A nanobody against a Planctomycetaceae chromo domain-containing protein

The starting design is a nanobody that sits against the strands and neighboring loops of a chromo domain-containing protein from Planctomycetaceae.

Target sequence: MENELAMPAKRKKLASGAKVRLKAGSTIPEVPPVNADQWTGVVIEAKGRGDALQYIVEWDEETEQRMPADFIKACEETGLFYKMACLPHQDVEACE

Starting nanobody: EVQLVESGGGLVQAGGSLRLSCVASGIIDSLNYMAWYRQPPGNERDWVATIMDDRIYYADSVKGRFTVSRDNAKNTLYLQMNSLEPEDTATYYCWDFWDKIWGQGTLVTVSS

Folding the sequences together gives this model.
Amino acid sequence: MENELAMPAKRKKLASGAKVRLKAGSTIPEVPPVNADQWTGVVIEAKGRGDALQYIVEWDEETEQRMPADFIKACEETGLFYKMACLPHQDVEACE
Amino acid sequence: EVQLVESGGGLVQAGGSLRLSCVASGIIDSLNYMAWYRQPPGNERDWVATIMDDRIYYADSVKGRFTVSRDNAKNTLYLQMNSLEPEDTATYYCWDFWDKIWGQGTLVTVSS
């Protein structure tokens, strides 16, 4: 009997207060395009299950200071709030 | 399905006040991650305020004049607008960060 392909273990649901970073190559929905590699923040709340699991992530002060000025200006000109995001579970990872 | 319905808009003279409501219906747990936006006639949609759990952020143009509150028992988000100026004329929308949906909007017209 041929062995089944081993599936990777699902990552644990992150708790409120967990420090996270955006995975490389991920995009932030609902804002203008920006290189957000290694943006870091804190999980404020989680909602959903499985593939629908999402987090409210508030970017930390260091990340806000590193946001490109033209990105902030574009958000302000298009009326987009950039200090937090609702991100899918697969786009973030725990960090220290 | 979550739906958002704004109301309370109308015609008001400069210096006046209005309170807008955004009623959420469908499957919604709380109004903890919501925002108000507005779209002035002929212009892009502008951010007004965000409620983020127990914190509220305001655009500089409305700070001190507008106040966000919520009544979770009624699934309603409020925007109290005081000291209205003609530049506040816009269609006002609420936004839900979880479901990424807009309401239909309510028109506020501020006359000089």
């Amino acid at each position: 009997m041929e062995n089944e392909l081993a599936m990777p273990a699902k990552r644990k649901k992150l708790a409120s207060g967990a420090k996270v970073r955006l995975k490389a190559g991920s995009t932030i929905p609902e804002v203008p395009p920006v290189n957000a590699d290694q943006w870091t923040g804190v999980v404020i709340e989680a909602k959903g299950r499985g593939d629908a699991l999402q987090y409210i992530v508030e970017w930390d002060e260091e990340t806000e200071q590193r946001m490109p000025a033209d990105f902030i200006k574009a958000c302000e000109e298009t009326g987009l709030f950039y200090k937090m995001a609702c991100l899918p579970h697969q786009d973030v990872e725990a960090c220290e | 399905e979550v739906q958002l319905v704004e109301s309370g808009g109308g015609l008001v003279q400069a210096g006046g006040s209005l309170r807008l409501s955004c009623v959420a219906s469908g499957i919604i747990d709380s109004l903890n991650y919501m925002a108000w936006y507005r779209q002035p006639p002929g212009n892009e949609r502008d951010w007004v305020a965000t409620i983020m759990d127990d914190r509220i952020y305001y655009a500089d143009s409305v700070k001190g004049r507008f106040t966000v509150s919520r009544d979770n028992a009624k699934n309603t988000l409020y925007l109290q607008m005081n000291s209205l100026e003609p530049e506040d004329t816009a269609t006002y929308y609420c936004w839900d960060f979880w479901d990424k949906i807009w309401g239909q909007g309510t028109l506020v017209t501020v006359s000089s």

Numbering is sequential along each chain. The nanobody's Tyr33 in CDR1, Met52 in CDR2 and Phe97 in CDR3 gather around target Met84, while Trp98 in CDR3 lies across the strands. Its Trp47, Thr50 and Tyr57 meet target Phe81, and its Arg55 pairs with target Glu58. All structures and effects are computed, not measured, and come from comparing predicted interfaces. Each mutant alters the nanobody and is judged against the template, the best design so far.

The first substitution is Tyr33 to Arg. The tyrosine rests on target Ile44, Glu45, Ile56 and Met84 and hydrogen-bonds to Glu45. The change is predicted to be strongly deleterious. No reliable pose emerges, suggesting that a charge complementary to Glu45 cannot replace a ring on this largely nonpolar patch.

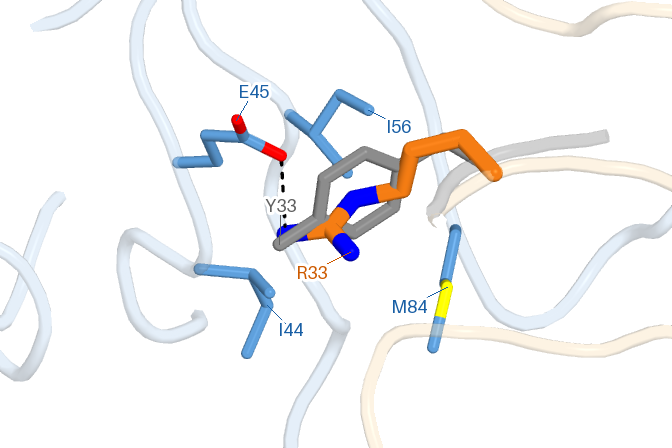
Tyr33 to Arg near target Ile44, Glu45, Ile56 and Met84, with the old side chain gray, the new one orange and target residues blue. Only one of the repeated predictions is pictured each time, with dashes for its possible hydrogen bonds; only those that persist from model to model count as bonds in the text.

Asp29 to Leu changes a CDR1 residue that only grazes target Lys47. This mutant ranks far worse and cannot be placed with confidence. So faint a contact does not explain so large an effect.

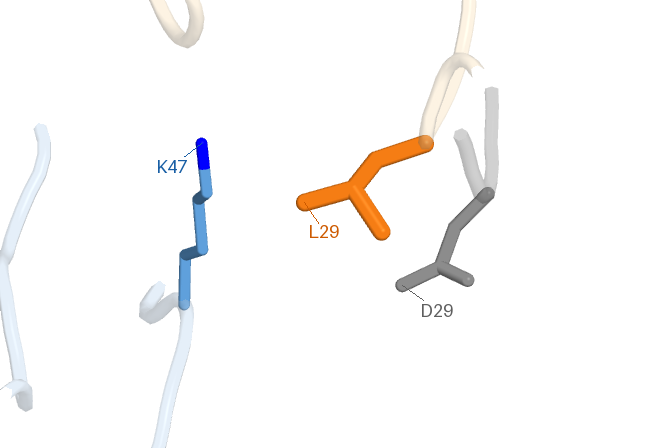
Asp29 to Leu near target Lys47.

Ile28 to Asp alters its CDR1 neighbor, which has no lasting contact with the target. The substitution is expected to enhance affinity and joins the template. Asp28 brushes target Lys47, nanobody Lys100 gains contact with target Glu30, and nanobody Asp29 comes near the like-charged target Glu45. Extra negative charge beside the lysine may account for the gain.

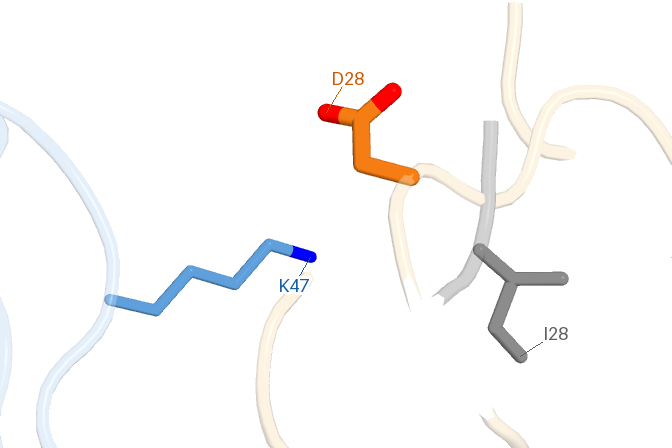
Ile28 to Asp near target Lys47.

Asn32 to Ser shortens a CDR1 side chain that lightly touches target Glu45. The mutant is expected to be a weaker binder. Serine makes no persistent contact, perhaps for lack of reach.

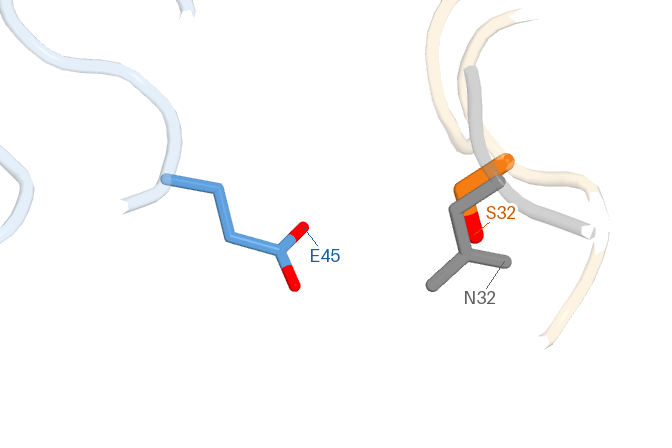
Asn32 to Ser near target Glu45.

Met52 to Tyr replaces a side chain lying against target Glu58 and Met84. The result ranks worse. The ring meets target Ile44, Ile56 and Met84 and hydrogen-bonds to Glu45, but the pose shifts. Although nanobody Glu44 gains a salt bridge to target Lys73, Tyr33 loses its bond to target Glu45, Asp29 loses its salt bridge to target Lys47, and Asp53 approaches Glu45. In this setting, the ring's contacts seem not to repay the rearrangement.

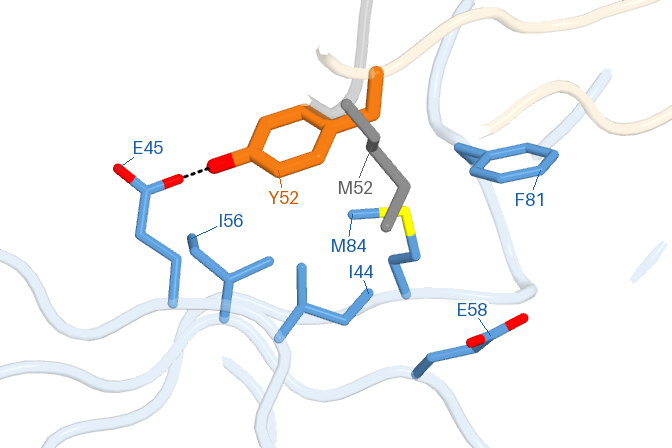
Met52 to Tyr near target Ile44, Glu45, Ile56, Glu58, Phe81 and Met84.

Trp98 to Met removes an indole that covers target Glu45 to Lys47, Gln54 to Ile56, and Cys86, at a position with a backbone hydrogen bond to Gln54. A large reduction in affinity is expected. The pose becomes uncertain, probably because this template depends on the ring's broad packing.

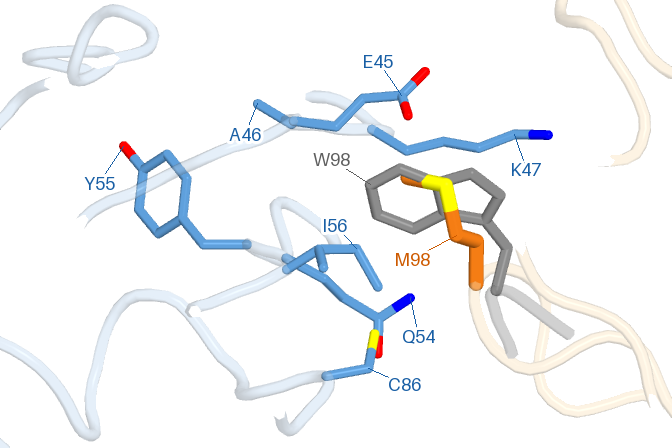
Trp98 to Met near target Glu45, Lys47, Gln54, Ile56 and Cys86.

Tyr33 to Arg is now made with Asp28 present, again replacing the ring on target Ile44, Glu45, Ile56 and Met84. It ranks far worse here too, with no dependable pose. The added aspartate apparently cannot compensate for the ring.

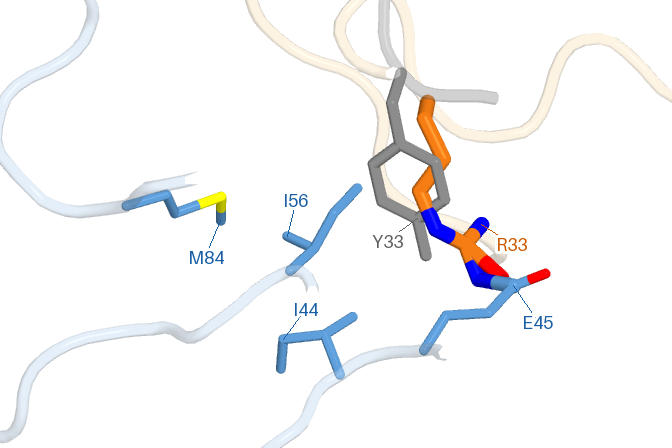
Tyr33 to Arg near target Ile44, Glu45, Ile56 and Met84.

The next mutant combines Asp29 to Phe, Met52 to Phe and Trp98 to Met. In the template, Asp29 pairs with target Lys47 close to Glu45, Met52 touches target Glu58 and Met84, and Trp98 spans the strands. The combination is predicted to be deleterious. Phe29 makes no stable contact, Phe52 meets target Ile56 and Met84, and Met98 keeps only target Glu45, Lys47 and Ile56. Nanobody Asp99 now pairs with Lys47. Reduced packing may contribute, though no one substitution can be blamed.

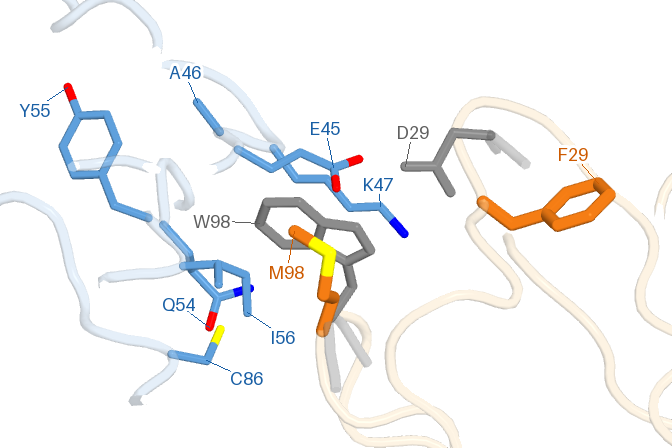
Trp98 to Met and Asp29 to Phe, with target Glu45, Lys47, Gln54, Ile56 and Cys86.

Trp98 to Arg puts a positive charge where the indole contacts target Glu45, Lys47, Ile56 and their neighbors. A much weaker binder is expected, and no convincing pose is found. Lost packing and repulsion from Lys47 are both plausible causes.

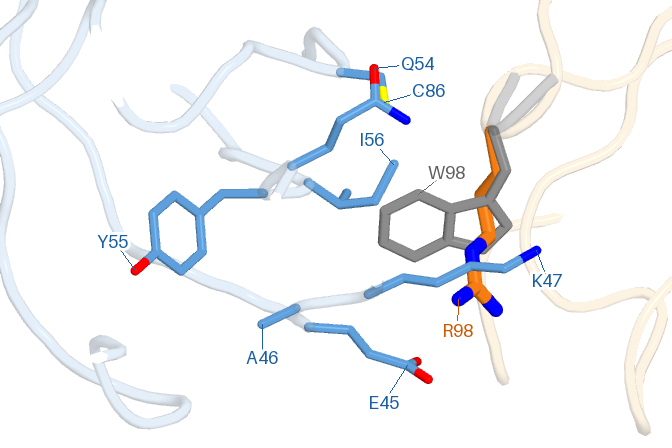
Trp98 to Arg, laid onto the template's pose, near target Glu45, Lys47, Ile56 and Cys86.

Tyr33 to Gly removes the side chain that meets target Ile44, Glu45, Ile56 and Met84. This is predicted to be highly deleterious. The nanobody has no settled placement, consistent with a gap left over the patch.

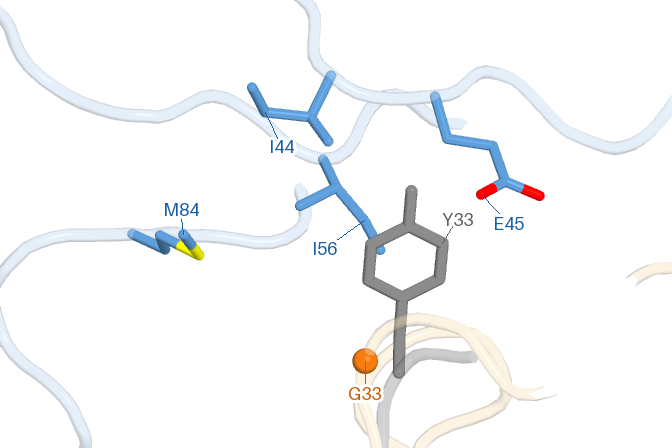
Tyr33 to Gly near target Ile44, Glu45, Ile56 and Met84.

Tyr33 to Ile offers the same patch a branched aliphatic group. It ranks far worse, again without a trustworthy pose. Hydrophobicity alone seems insufficient, so the ring's shape, its hydroxyl or both probably matter.

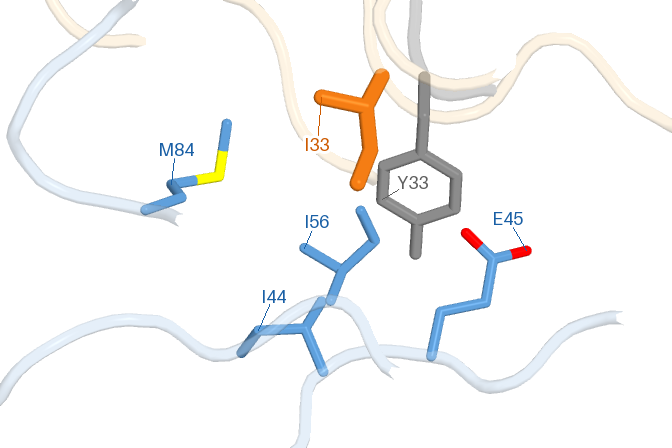
Tyr33 to Ile near target Ile44, Glu45, Ile56 and Met84.

Met52 to Tyr, Tyr57 to Lys and Trp98 to Met are then made together. Met52 contacts target Glu58 and Met84, Tyr57 leans on target Phe81, and Trp98 covers the strands. The mutant is expected to enhance affinity greatly and becomes the template.

The pose shifts. Tyr52 lies on target Ile44, Ile56, Phe81 and Met84 and hydrogen-bonds to Glu45. Lys57 rests against target Gly79 and Phe81 and bonds to the Leu80 backbone. Met98 touches target Glu45, Lys47, Ile56 and Cys86, keeping the backbone bond to Gln54. Nanobody Tyr33 trades target Glu45 for the Phe81 backbone, while nanobody Asn32 bonds to Glu45 and Asp29 no longer crowds it. Tyr52 and Met98 each ranked worse alone, so the substitutions probably cooperate in the new pose, although Lys57 is untested by itself.

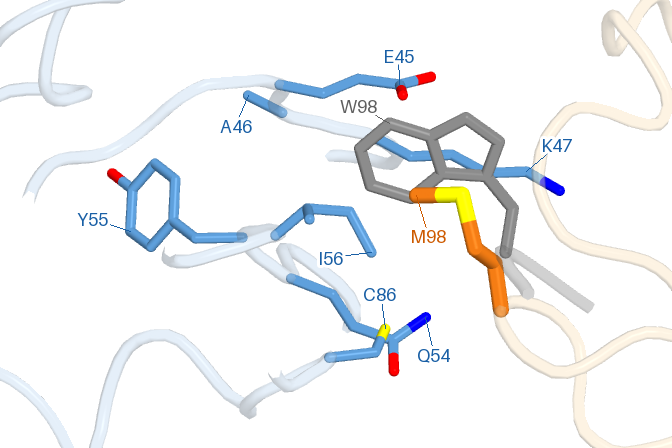
Trp98 to Met near target Glu45, Lys47, Gln54, Ile56 and Cys86.

Another mutant carries Tyr52 to Phe, Arg55 to Leu and Phe97 to Ile. Tyr52 bonds to target Glu45 from the nonpolar patch, Arg55 pairs with target Glu58 and touches Phe81 and Met84, and Phe97 rests on target Leu80. Predicted affinity falls sharply, and the pose is unresolved. Losing the polar links to both glutamates could be responsible, but the effects cannot be separated.

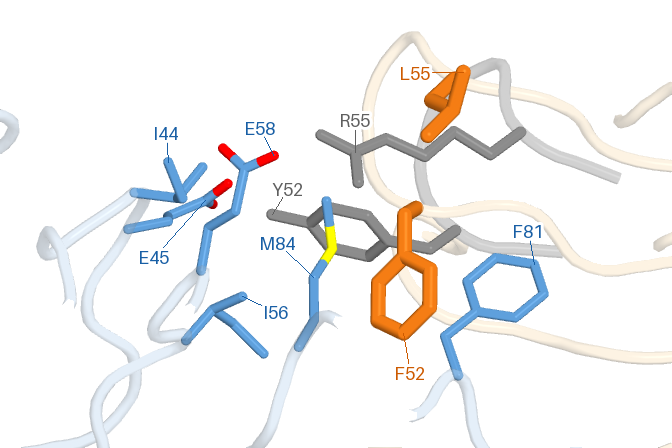
Tyr52 to Phe and Arg55 to Leu near target Ile44, Glu45, Ile56, Glu58, Phe81 and Met84.

Asp29 to Gln, Ser30 to Met and Arg55 to Tyr are also combined. Asp29 now has no regular target contact, Ser30 skims target Glu45, and Arg55 pairs with target Glu58. The mutant ranks far worse and yields no credible pose. The missing salt bridge is a candidate cause, though the CDR1 changes may contribute.

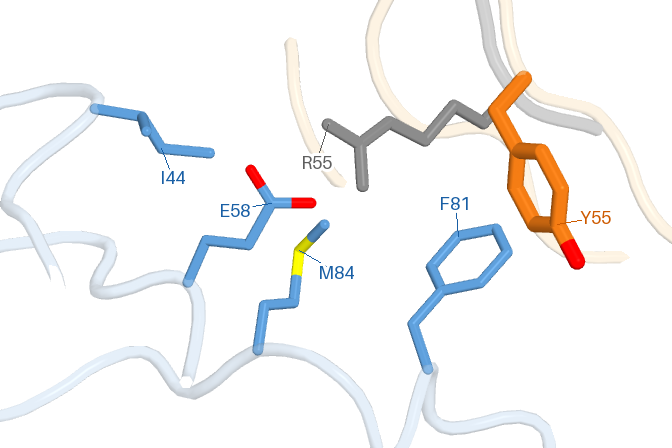
Arg55 to Tyr, laid onto the template's pose, near target Ile44, Glu58, Phe81 and Met84.

Nanobody Ile56 to Thr alters a CDR2 residue in marginal contact with target Phe81. It is predicted to be neutral and is not kept. Threonine touches just as lightly, and nanobody Lys57 gains packing on target Leu80. The position appears peripheral.

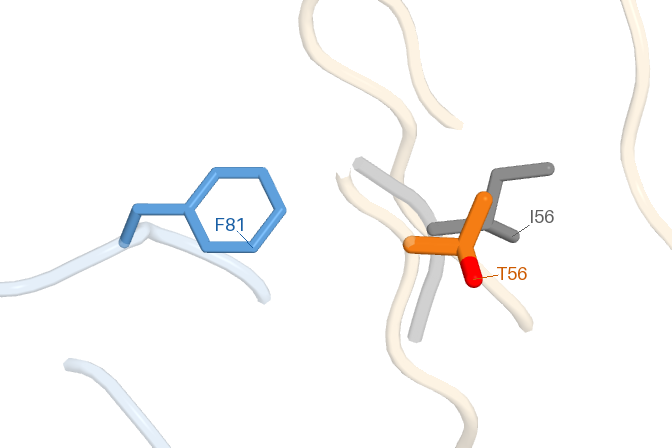
Nanobody Ile56 to Thr near target Phe81.

Ser30 to Arg lengthens a side chain that just reaches target Glu45. Expected affinity is essentially unchanged, and serine stays. The arginine forms a salt bridge with Glu45, whose benefit may be offset by the cost of desolvating and ordering a flexible side chain.

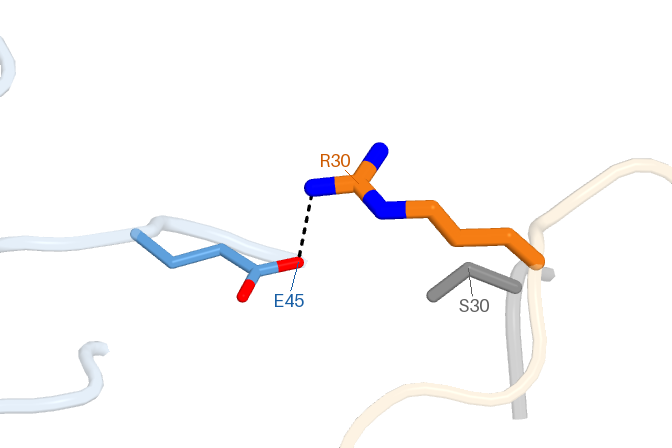
Ser30 to Arg near target Glu45.

Asp53 to Arg reverses the charge of a CDR2 residue with no sustained target contact. The mutant is expected to be a stronger binder and becomes the template. Arg53 pairs with target Glu45 and hydrogen-bonds to the Ile44 backbone. Nanobody Asp28 and Ser30 gain backbone hydrogen bonds with target Lys47, while Arg55 leaves target Met84. Unlike Arg30, this arginine also removes a negative charge and anchors to the backbone, which may explain the benefit.

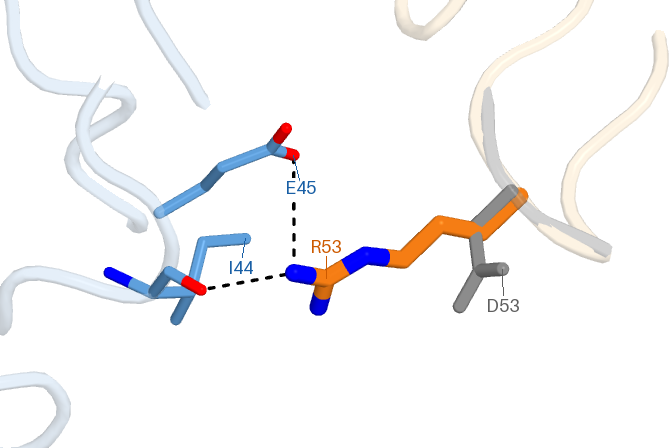
Asp53 to Arg near target Ile44 and Glu45.

Arg55 to Tyr, made alone, replaces a residue that pairs with target Glu58 and touches Phe81. It is predicted to be strongly deleterious. Tyrosine keeps the Phe81 contact but loses the salt bridge, pointing to the charge as the important feature.

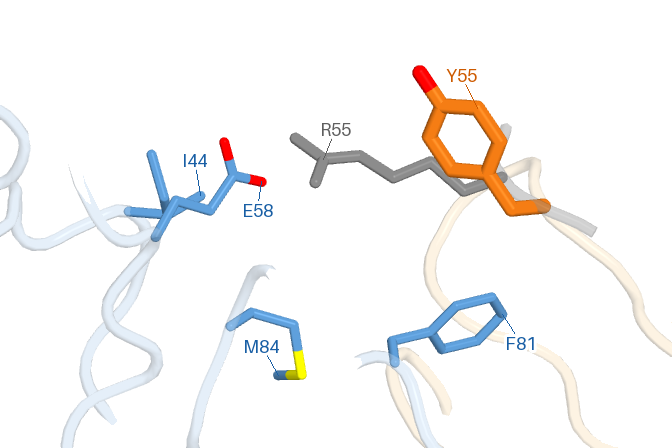
Arg55 to Tyr near target Ile44, Glu58, Phe81 and Met84.

The best design carries Ile28 to Asp, Met52 to Tyr, Asp53 to Arg, Tyr57 to Lys and Trp98 to Met. It ranks far better than the start, and its interface is predicted with confidence.

Final nanobody: EVQLVESGGGLVQAGGSLRLSCVASGIDDSLNYMAWYRQPPGNERDWVATIYRDRIKYADSVKGRFTVSRDNAKNTLYLQMNSLEPEDTATYYCWDFMDKIWGQGTLVTVSS

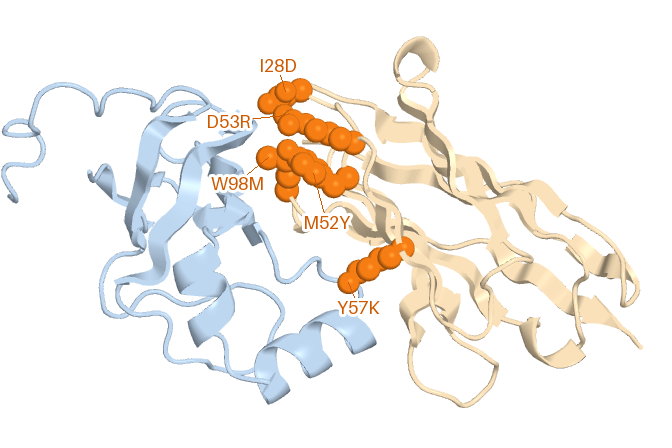
The final complex, with the target pale blue, the nanobody pale orange and the substituted side chains as orange spheres.

The predictions favor aromatic cover for target Ile44, Ile56, Phe81 and Met84, supplied by nanobody Tyr33 and Tyr52, with complementary charges around it. Arg53 and Arg55 answer target Glu45 and Glu58, Asp28 and Asp99 lie by target Lys47, and Lys100 pairs with target Glu30. Nanobody Asn32 adds a hydrogen bond to Glu45, and Tyr37, Thr50 and Lys57 bond to the target backbone from Thr78 to Leu80. Position 98 favors a nonpolar side chain, with methionine preferred only alongside Tyr52 and Lys57. The predictions argue against replacing Tyr33 or Arg55, shortening Asn32, or placing arginine at 98 or, in the starting design, leucine at 29.